# Minibinder recognition of immunoglobulin superfamily member 10

The target is an Ig-like C2-type domain of human immunoglobulin superfamily member 10, and its partner is an 84-residue minibinder.

Target sequence: PRIEAASQKRTEVNFGDKLLLNCSATGEPKPQIMWRLPSKAVVDQQHRVGSWIHVYPNGSLFIGSVTEKDSGVYLCVARNKMGDDLILMHVSLR

Starting binder sequence: MSERRIRRIIRRVERRLGRPFEFVRPFETLDDFLEALDDANFVDDYSDGDLEAAVFRLDDGDTPLIVFRDRSRLKFLPFREERR

Predicted structure:
């Protein structure tokens, strides 16, 4: 798989903002997107770790209200049976 | 994935962390690398042409973990401290 579209490598947000990180990939078979959060939790469309974190079918990650625990490094992983791709995004509180 | 570019990035990491390192052996899978990251913190990222690298450091403070990415190709390297 190959990650083709992603948010900026470094993003700044304010406490309480909505955060949307884009990450989409191409590949055959179509890859699944999963995210590793700064908390080290892994989330995807089917495996959630809280009611406020949402992974959309296109692979994007949404956090409804950012707190200090949401700052740090996010990993977007695209995976299918043929292999993996990975990119890193950094989110900082302003 | 270019060995010369990899070595250049490793040299920059060694300078950043203040000591030379030896490879132990690469992680074979992403899952093994991610498991190791549970005990690590991000240090910085680096690039050399199309080769990108993200560097983490284990909680012991001295051992880097590096993932290299070259056009969707990944390589995961653990290091060991140089013996002295």
């Amino acid at each position: 798989p190959r990650i083709e579209a992603a948010s900026q490598k470094r993003t700044e947000v304010n406490f309480g903002d909505k955060l949307l990180l884009n990450c989409s990939a191409t590949g055959e078979p179509k890859p699944q997107i999963m995210w590793r959060l700064p908390s080290k939790a892994v989330v995807d469309q089917q495996h959630r770790v809280g009611s406020w974190i949402h992974v959309y079918p296109n692979g994007s990650l949404f956090i409804g209200s950012v707190t200090e625990k949401d700052s740090g490094v996010y990993l977007c992983v695209a995976r299918n049976k043929m292999g993996d791709d990975l990119i890193l995004m950094h989110v900082s509180l302003r | 994935m270019s060995e010369r570019r990899i070595r250049r990035i490793i040299r920059r990491v060694e300078r950043r962390l203040g000591r030379p390192f030896e490879f132990v052996r690469p992680f074979e899978t992403l899952d093994d690398f991610l498991e190791a990251l549970d005990d690590a913190n991000f240090v910085d990222d680096y690039s050399d042409g199309d080769l990108e690298a993200a560097v983490f450091r284990l909680d012991d403070g001295d051992t880097p973990l590096i993932v290299f990415r070259d056009r969707s190709r990944l390589k995961f390297l653990p290091f060991r401290e140089e013996r002295r």

The site lies mostly on the target's β-strands. Its nonpolar surface includes Val73, Leu75, Val77, Leu86, Ile87 and Leu88, accompanied by the basic Arg2, Lys9, Arg10, Arg36, Lys40 and Arg79, the acidic Asp84 and Asp85, and His90.

Nothing here is measured; all structures and effects on binding are computed predictions. Each mutant is made from, and compared with, the parent, meaning the best design so far. Below, target residues are labelled as such, and all others belong to the binder.

## 1. Positions 56, 66 and 72

The combination of p.Phe56Trp, p.Ile66Val and p.Ser72Gly is expected to leave binding about as it is. Phe56 rests against target Leu88, and the larger tryptophan also reaches target Leu75. Ala54 gains contact with target Leu88, but Gly72 gives up the serine's contact with target Arg2. Position 66 makes no lasting contact in either form. Gains and losses may cancel, and the starting design remains the parent.

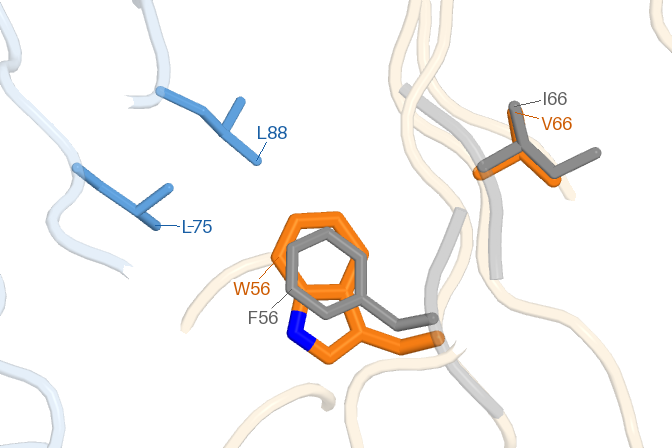
The edits p.Phe56Trp and p.Ile66Val, with old side chains in gray, new ones in orange, and target Leu75 and Leu88 in blue. Here and below, any dashes link polar atoms that lie close in one sampled model; a bond that most other predictions lack is treated as absent in the text.

## 2. Positions 30, 56 and 74

The modelled interface after p.Leu30Phe, p.Phe56Ile and p.Leu74Ala is plausibly far less stable. In the parent, Leu30 meets target Val77 and Asp84, Phe56 meets target Leu88, and Leu74 lies along target Asp84 to Leu86. The mutant cannot be placed reliably on the target. Enlarging one nonpolar side chain while shrinking the others may spoil the fit.

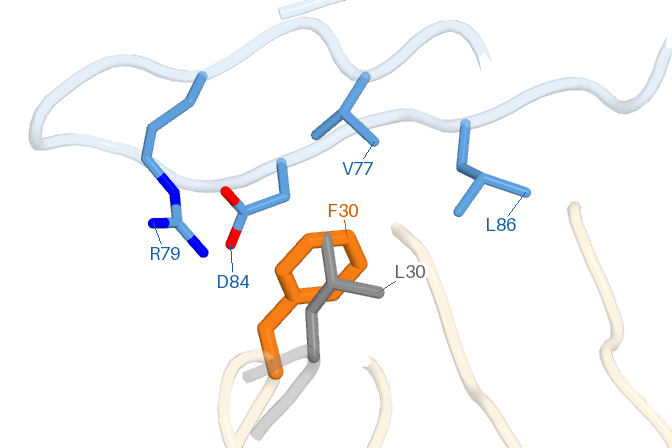
The edit p.Leu30Phe beside target Val77, Arg79, Asp84 and Leu86.

## 3. Positions 34, 40 and 42

What p.Leu34Phe, p.Ala40Tyr and p.Phe42Leu produce is much weaker predicted binding. The parent's Leu34 grazes target Arg36 and Leu75, Ala40 makes a backbone hydrogen bond with target Lys40, and Phe42 sits against target Val73, Leu88 and His90. No dependable arrangement emerges for the mutant, so crowding by the new rings and loss of the flat Phe42 surface are only possible causes.

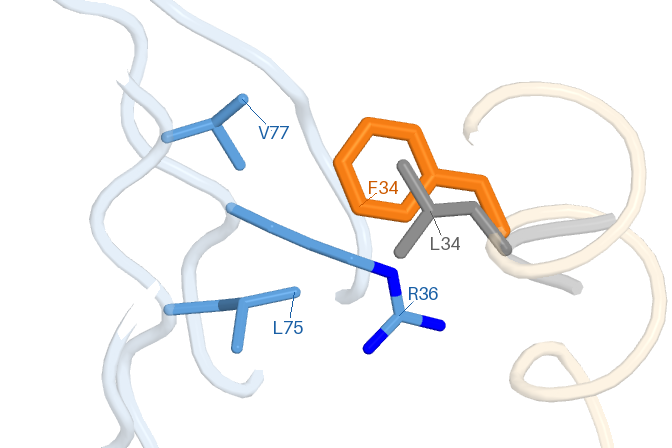
The edit p.Leu34Phe with target Arg36, Leu75 and Val77.

## 4. Positions 31, 39 and 74

If the binder undergoes p.Asp31Ala, p.Asp39Asn and p.Leu74Ile, its complex is predicted to form far less readily. Alanine cannot keep the salt bridge from Asp31 to target Arg79, whereas Asp39 has only a marginal contact with target Lys40 to lose. Isoleucine branches nearer the backbone than leucine and may fit poorly along target Asp84 to Leu86. The mutant's placement is too uncertain to show new contacts.

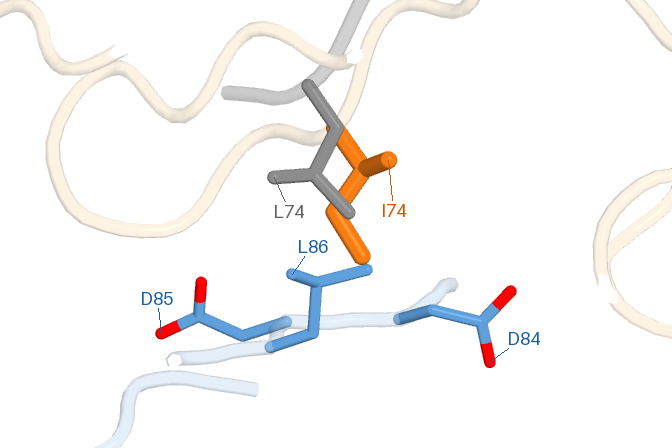
The edit p.Leu74Ile alongside target Asp84, Asp85 and Leu86.

## 5. Positions 39, 69 and 74

Together, p.Asp39Pro, p.Arg69Glu and p.Leu74Glu are expected to weaken binding greatly. The parent's Arg69 forms a salt bridge with target Asp85, hydrogen-bonds to the backbone of target Leu86 and leans on target Ile87. Glutamates at 69 and 74 would bring negative charge to an already acidic stretch, and proline may distort the helix at 39. Both explanations are inferences, as the bound arrangement is unresolved.

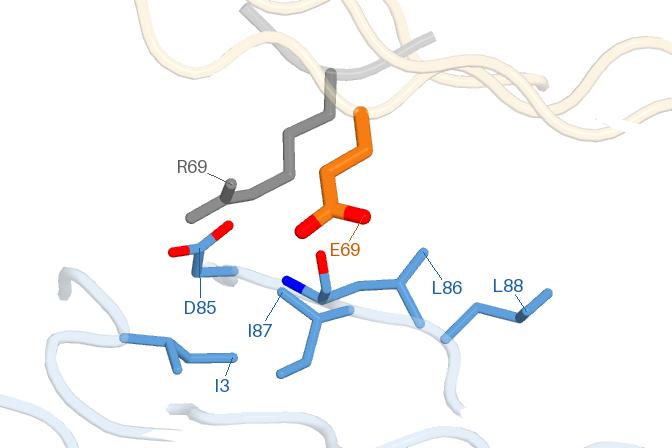
The edit p.Arg69Glu, overlaid on the parent's pose, with target Asp85, Leu86 and Ile87.

## 6. Positions 30 and 45

After p.Leu30Pro and p.Asp45Gln, the computed interface is much less stable. The mutant has no well-defined position on the target. Proline lacks the amide hydrogen used in helical bonding and may disturb the segment facing target Val77 and Asp84. Neutral glutamine, meanwhile, cannot reproduce the salt bridges from Asp45 to target Lys9 and Arg10.

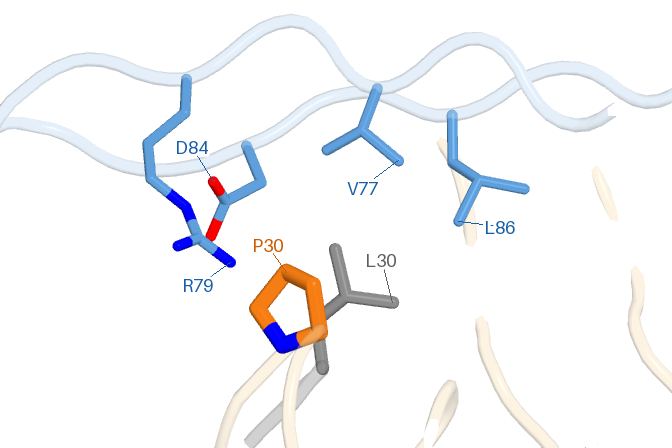
The edit p.Leu30Pro near target Val77, Arg79, Asp84 and Leu86.

## 7. Positions 38 and 56

What p.Asp38Asn and p.Phe56Trp produce is tighter predicted binding. Asn38 replaces the salt bridge to target Arg36 with a hydrogen bond and keeps the backbone hydrogen bond with target Lys40, suggesting that a neutral polar group suffices here. Trp56 again spans target Leu75 and Leu88, probably covering more nonpolar surface than phenylalanine.

Mutant 1 carries the same tryptophan with different companions, so neither edit is isolated as the cause. Both are carried forward in the new parent.

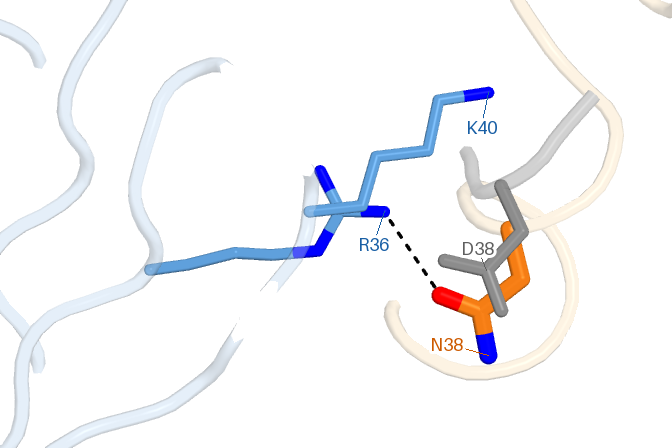
The edit p.Asp38Asn with target Arg36 and Lys40.

## 8. Positions 45 and 74

With p.Asp45Val and p.Leu74Asn, the complex is expected to form less readily. Val45 touches target Leu88 but forfeits the salt bridges to target Lys9 and Arg10 and a hydrogen bond to target His90. Asn74 meets target Arg2 instead of target Asp84 to Leu86, and Phe42 loses target Leu88. New salt bridges from Asp44 to target Arg10 and from Glu52 to target Lys9 apparently fail to compensate.

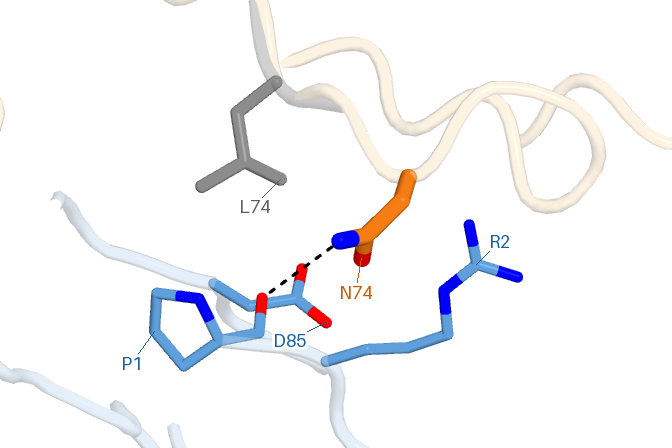
The edit p.Leu74Asn, with the parent overlaid on the mutant's pose, near target Pro1, Arg2 and Asp85.

## 9. Positions 56 and 72

The pair p.Trp56Leu and p.Ser72Gln is expected to weaken binding sharply. Leucine probably cannot span target Leu75 and Leu88 as the indole ring does, and glutamine may be too long where Ser72 approaches target Arg2 and Asp85. There is no trustworthy model of this complex to distinguish the effects.

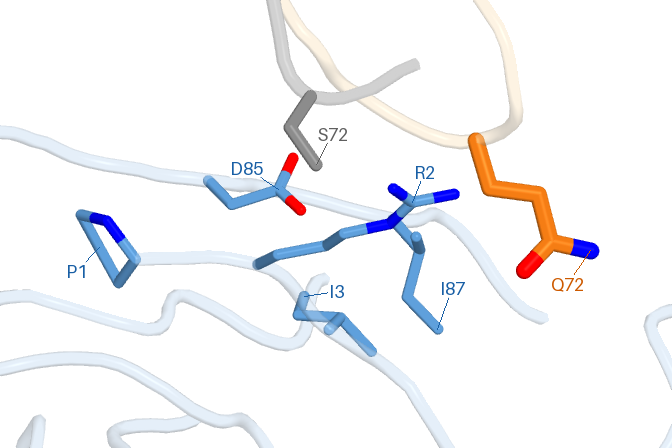
The edit p.Ser72Gln, overlaid on the parent's pose, with target Arg2, Ile3 and Asp85.

## 10. Positions 31 and 38

The modelled interface after p.Asp31Trp and p.Asn38Trp is plausibly less stable. Trp31 lies against target Met34 and Arg79, but the salt bridge is gone. Trp38 rests on target Lys40 and keeps the backbone hydrogen bond there, while losing the hydrogen bond to target Arg36. Added bulk seems a poor substitute for polar partners to these arginines.

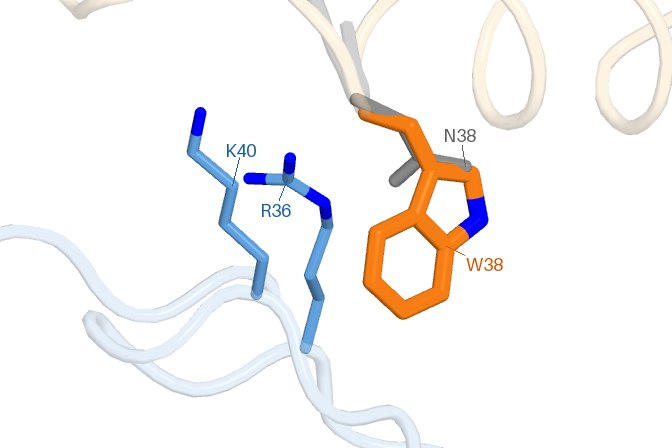
The edit p.Asn38Trp beside target Arg36 and Lys40.

## 11. Positions 34, 66 and 75

What p.Leu34Phe, p.Ile66Val and p.Lys75Gly yield is far weaker computed binding. Where Leu34 only brushes the surface, Phe34 engages target Arg36, Val42 and Val77. Val66 makes no lasting contact, and Gly75 only faint ones. Elsewhere, Ser72 loses target Arg2 and Asp85, while Arg71 gains a backbone hydrogen bond with target Arg2. The contacts do not explain so large a decline, although glycine may loosen its strand.

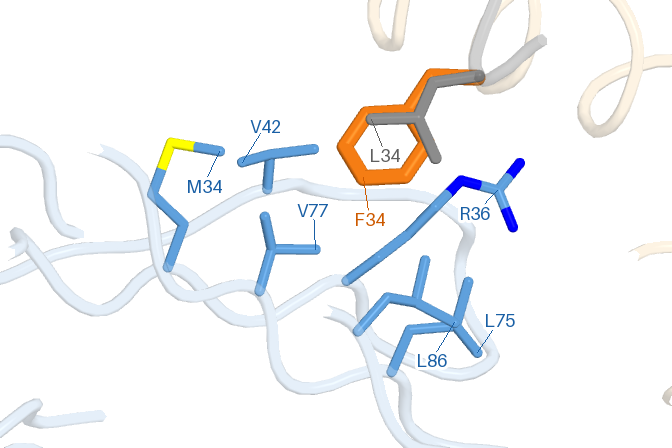
The edit p.Leu34Phe among target Met34, Arg36, Val42, Leu75 and Val77.

## 12. Positions 40 and 42

If the binder undergoes p.Ala40Leu and p.Phe42Leu, its complex is predicted to form much less readily. As in mutant 3, no reliable placement results. Leucine may fail to replace the ring against target Val73, Leu88 and His90. Both mutants also enlarge Ala40, however, so crowding there explains the results equally well.

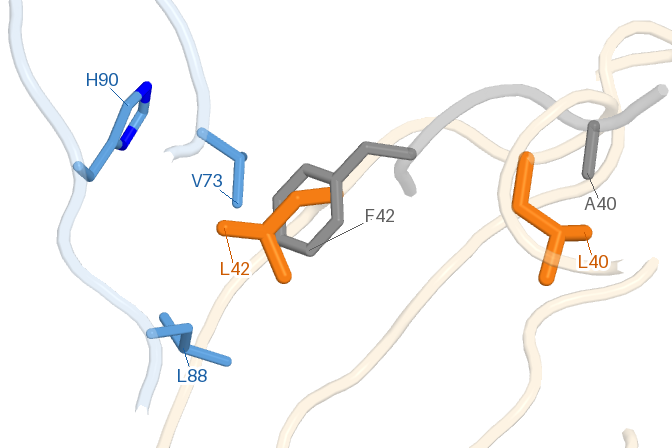
The edits p.Phe42Leu and p.Ala40Leu with target Val73, Leu88 and His90.

## 13. Positions 37, 42 and 69

The edits p.Leu37Ala, p.Phe42Tyr and p.Arg69Thr are expected to weaken binding severely. Ala37 keeps the backbone hydrogen bond with target Arg36 but loses the leucine's packing there. Tyr42 retains target Val73 and His90 and loses target Leu88. Thr69 merely skims target Leu86, lacking the reach and charge behind the arginine's salt bridge and hydrogen bond. Ser72 and Leu74 also lose contacts, suggesting a looser hold on this target strand.

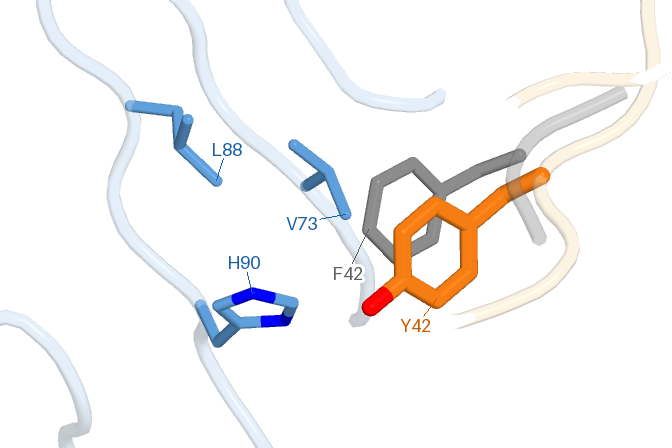
The edit p.Phe42Tyr beside target Val73, Leu88 and His90.

## 14. Positions 37 and 74

After p.Leu37Arg and p.Leu74Ala, the predicted interface is far less stable. Arg37 contacts target Leu75 instead of target Arg36, perhaps through charge repulsion, and Asn38 loses its hydrogen bond to that same target arginine. Ala74, like the earlier asparagine, meets target Arg2 rather than target Asp84 to Leu86. Phe42 again loses target Leu88, which suggests that the binder shifts.

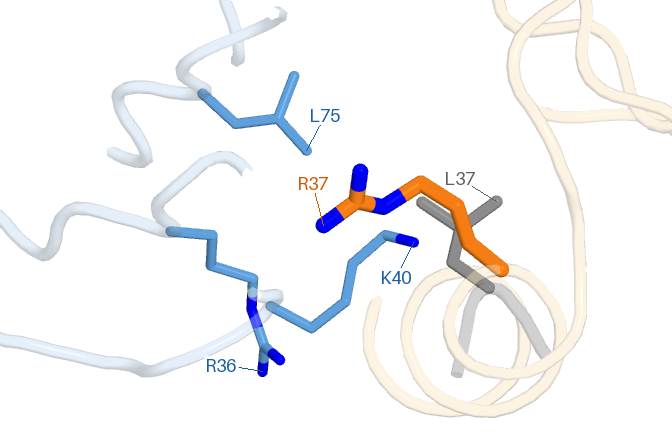
The edit p.Leu37Arg with target Arg36, Lys40 and Leu75.

## 15. Positions 30, 72 and 74

What p.Leu30Trp, p.Ser72Tyr and p.Leu74Tyr produce is much weaker modelled binding. Trp30 keeps target Asp84 but exchanges target Val77 for target Leu86. Tyr72 scarcely reaches target Arg2, and Tyr74 only grazes target Asp85 and Leu86. The tyrosines thus make less contact than the smaller residues they replace, possibly because the rings cannot fit close to the target.

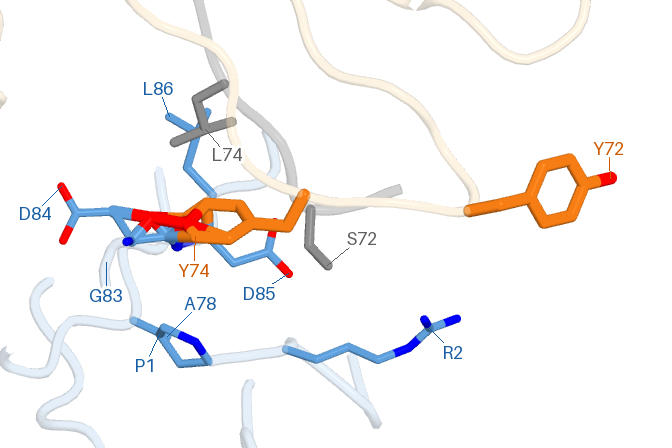
The edits p.Leu74Tyr and p.Ser72Tyr, with the parent overlaid on the mutant's pose, near target Arg2, Asp84, Asp85 and Leu86.

## 16. Positions 42 and 72

With p.Phe42Met and p.Ser72Tyr, the complex is expected to form far less readily. Flexible methionine may cover target Val73, Leu88 and His90 less well than a rigid ring, while tyrosine may crowd the loop beside target Arg2 and Asp85. The mutant's orientation is uncertain, and either edit could be responsible.

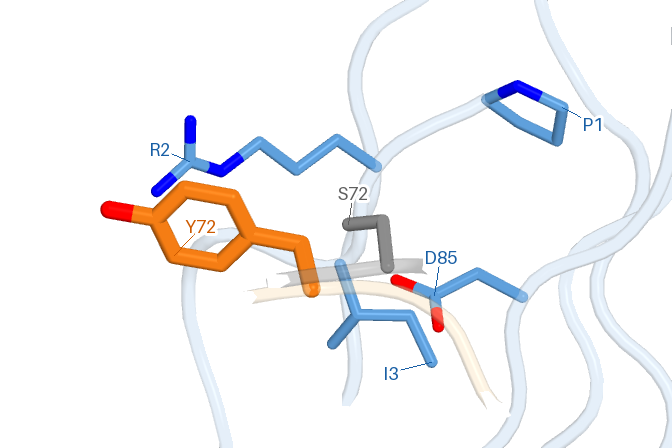
The edit p.Ser72Tyr, overlaid on the parent's pose, with target Pro1, Arg2, Ile3 and Asp85.

## 17. Positions 26, 67 and 78

Together, p.Pro26Glu, p.Val67Leu and p.Pro78Glu are expected to improve binding greatly. Val67 hardly reaches target Leu86, whereas the longer leucine settles against it. Leu30 also gains target Leu86 and Ala54 gains target Leu88, although Leu37 loses its packing against target Arg36.

Positions 26 and 78 make no lasting target contact before or after. Both lie in strands, where replacing proline restores a backbone amide hydrogen and may steady the fold. The separate contributions are unknown, and all three edits are carried forward.

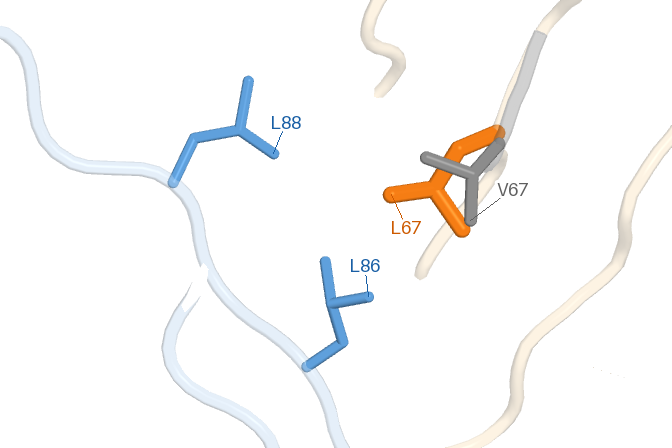
The edit p.Val67Leu with target Leu86 and Leu88.

## What the target asks of a binder

Mutant 17 is the best design overall, with a confidently modelled interface and far better predicted binding than the start. It carries p.Pro26Glu, p.Asp38Asn, p.Phe56Trp, p.Val67Leu and p.Pro78Glu.

Final binder sequence: MSERRIRRIIRRVERRLGRPFEFVREFETLDDFLEALNDANFVDDYSDGDLEAAVWRLDDGDTPLILFRDRSRLKFLEFREERR

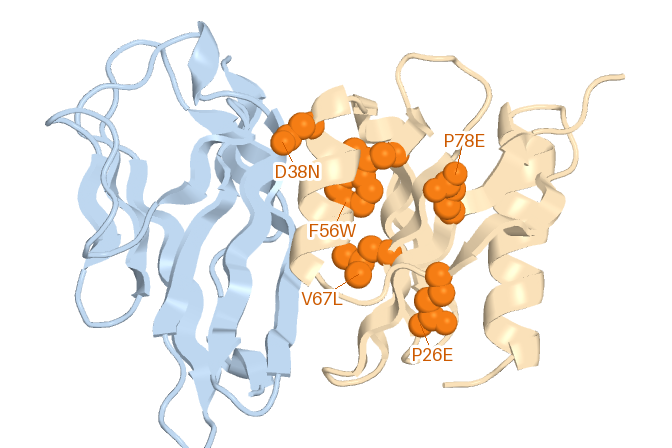
The whole final complex, with the target in pale blue, the binder in pale orange, and side chains that differ from the start as orange spheres.

The predictions favor nonpolar side chains sized to the target's strands. Phe42 covers target Val73, Leu88 and His90, and Trp56 spans target Leu75 and Leu88, with Ala54 also touching the latter. Leu30 and Leu67 converge on target Leu86, while Leu74 lies against target Asp84 and Asp85.

They also favor matched polar partners: aspartate at 31 for target Arg79, aspartate at 45 for target Lys9 and Arg10, asparagine at 38 for target Arg36, and arginine at 69 with a small serine at 72 for target Asp85. Glutamate in place of proline at 26 and 78 belongs to the favored combination.

Because every mutant combines edits, the cautions are inferences. The predictions argue against replacing Phe42 or Leu74, enlarging positions 30, 34, 40 or 72, removing the charges at 31, 45 or 69, and putting proline in the contacting helix.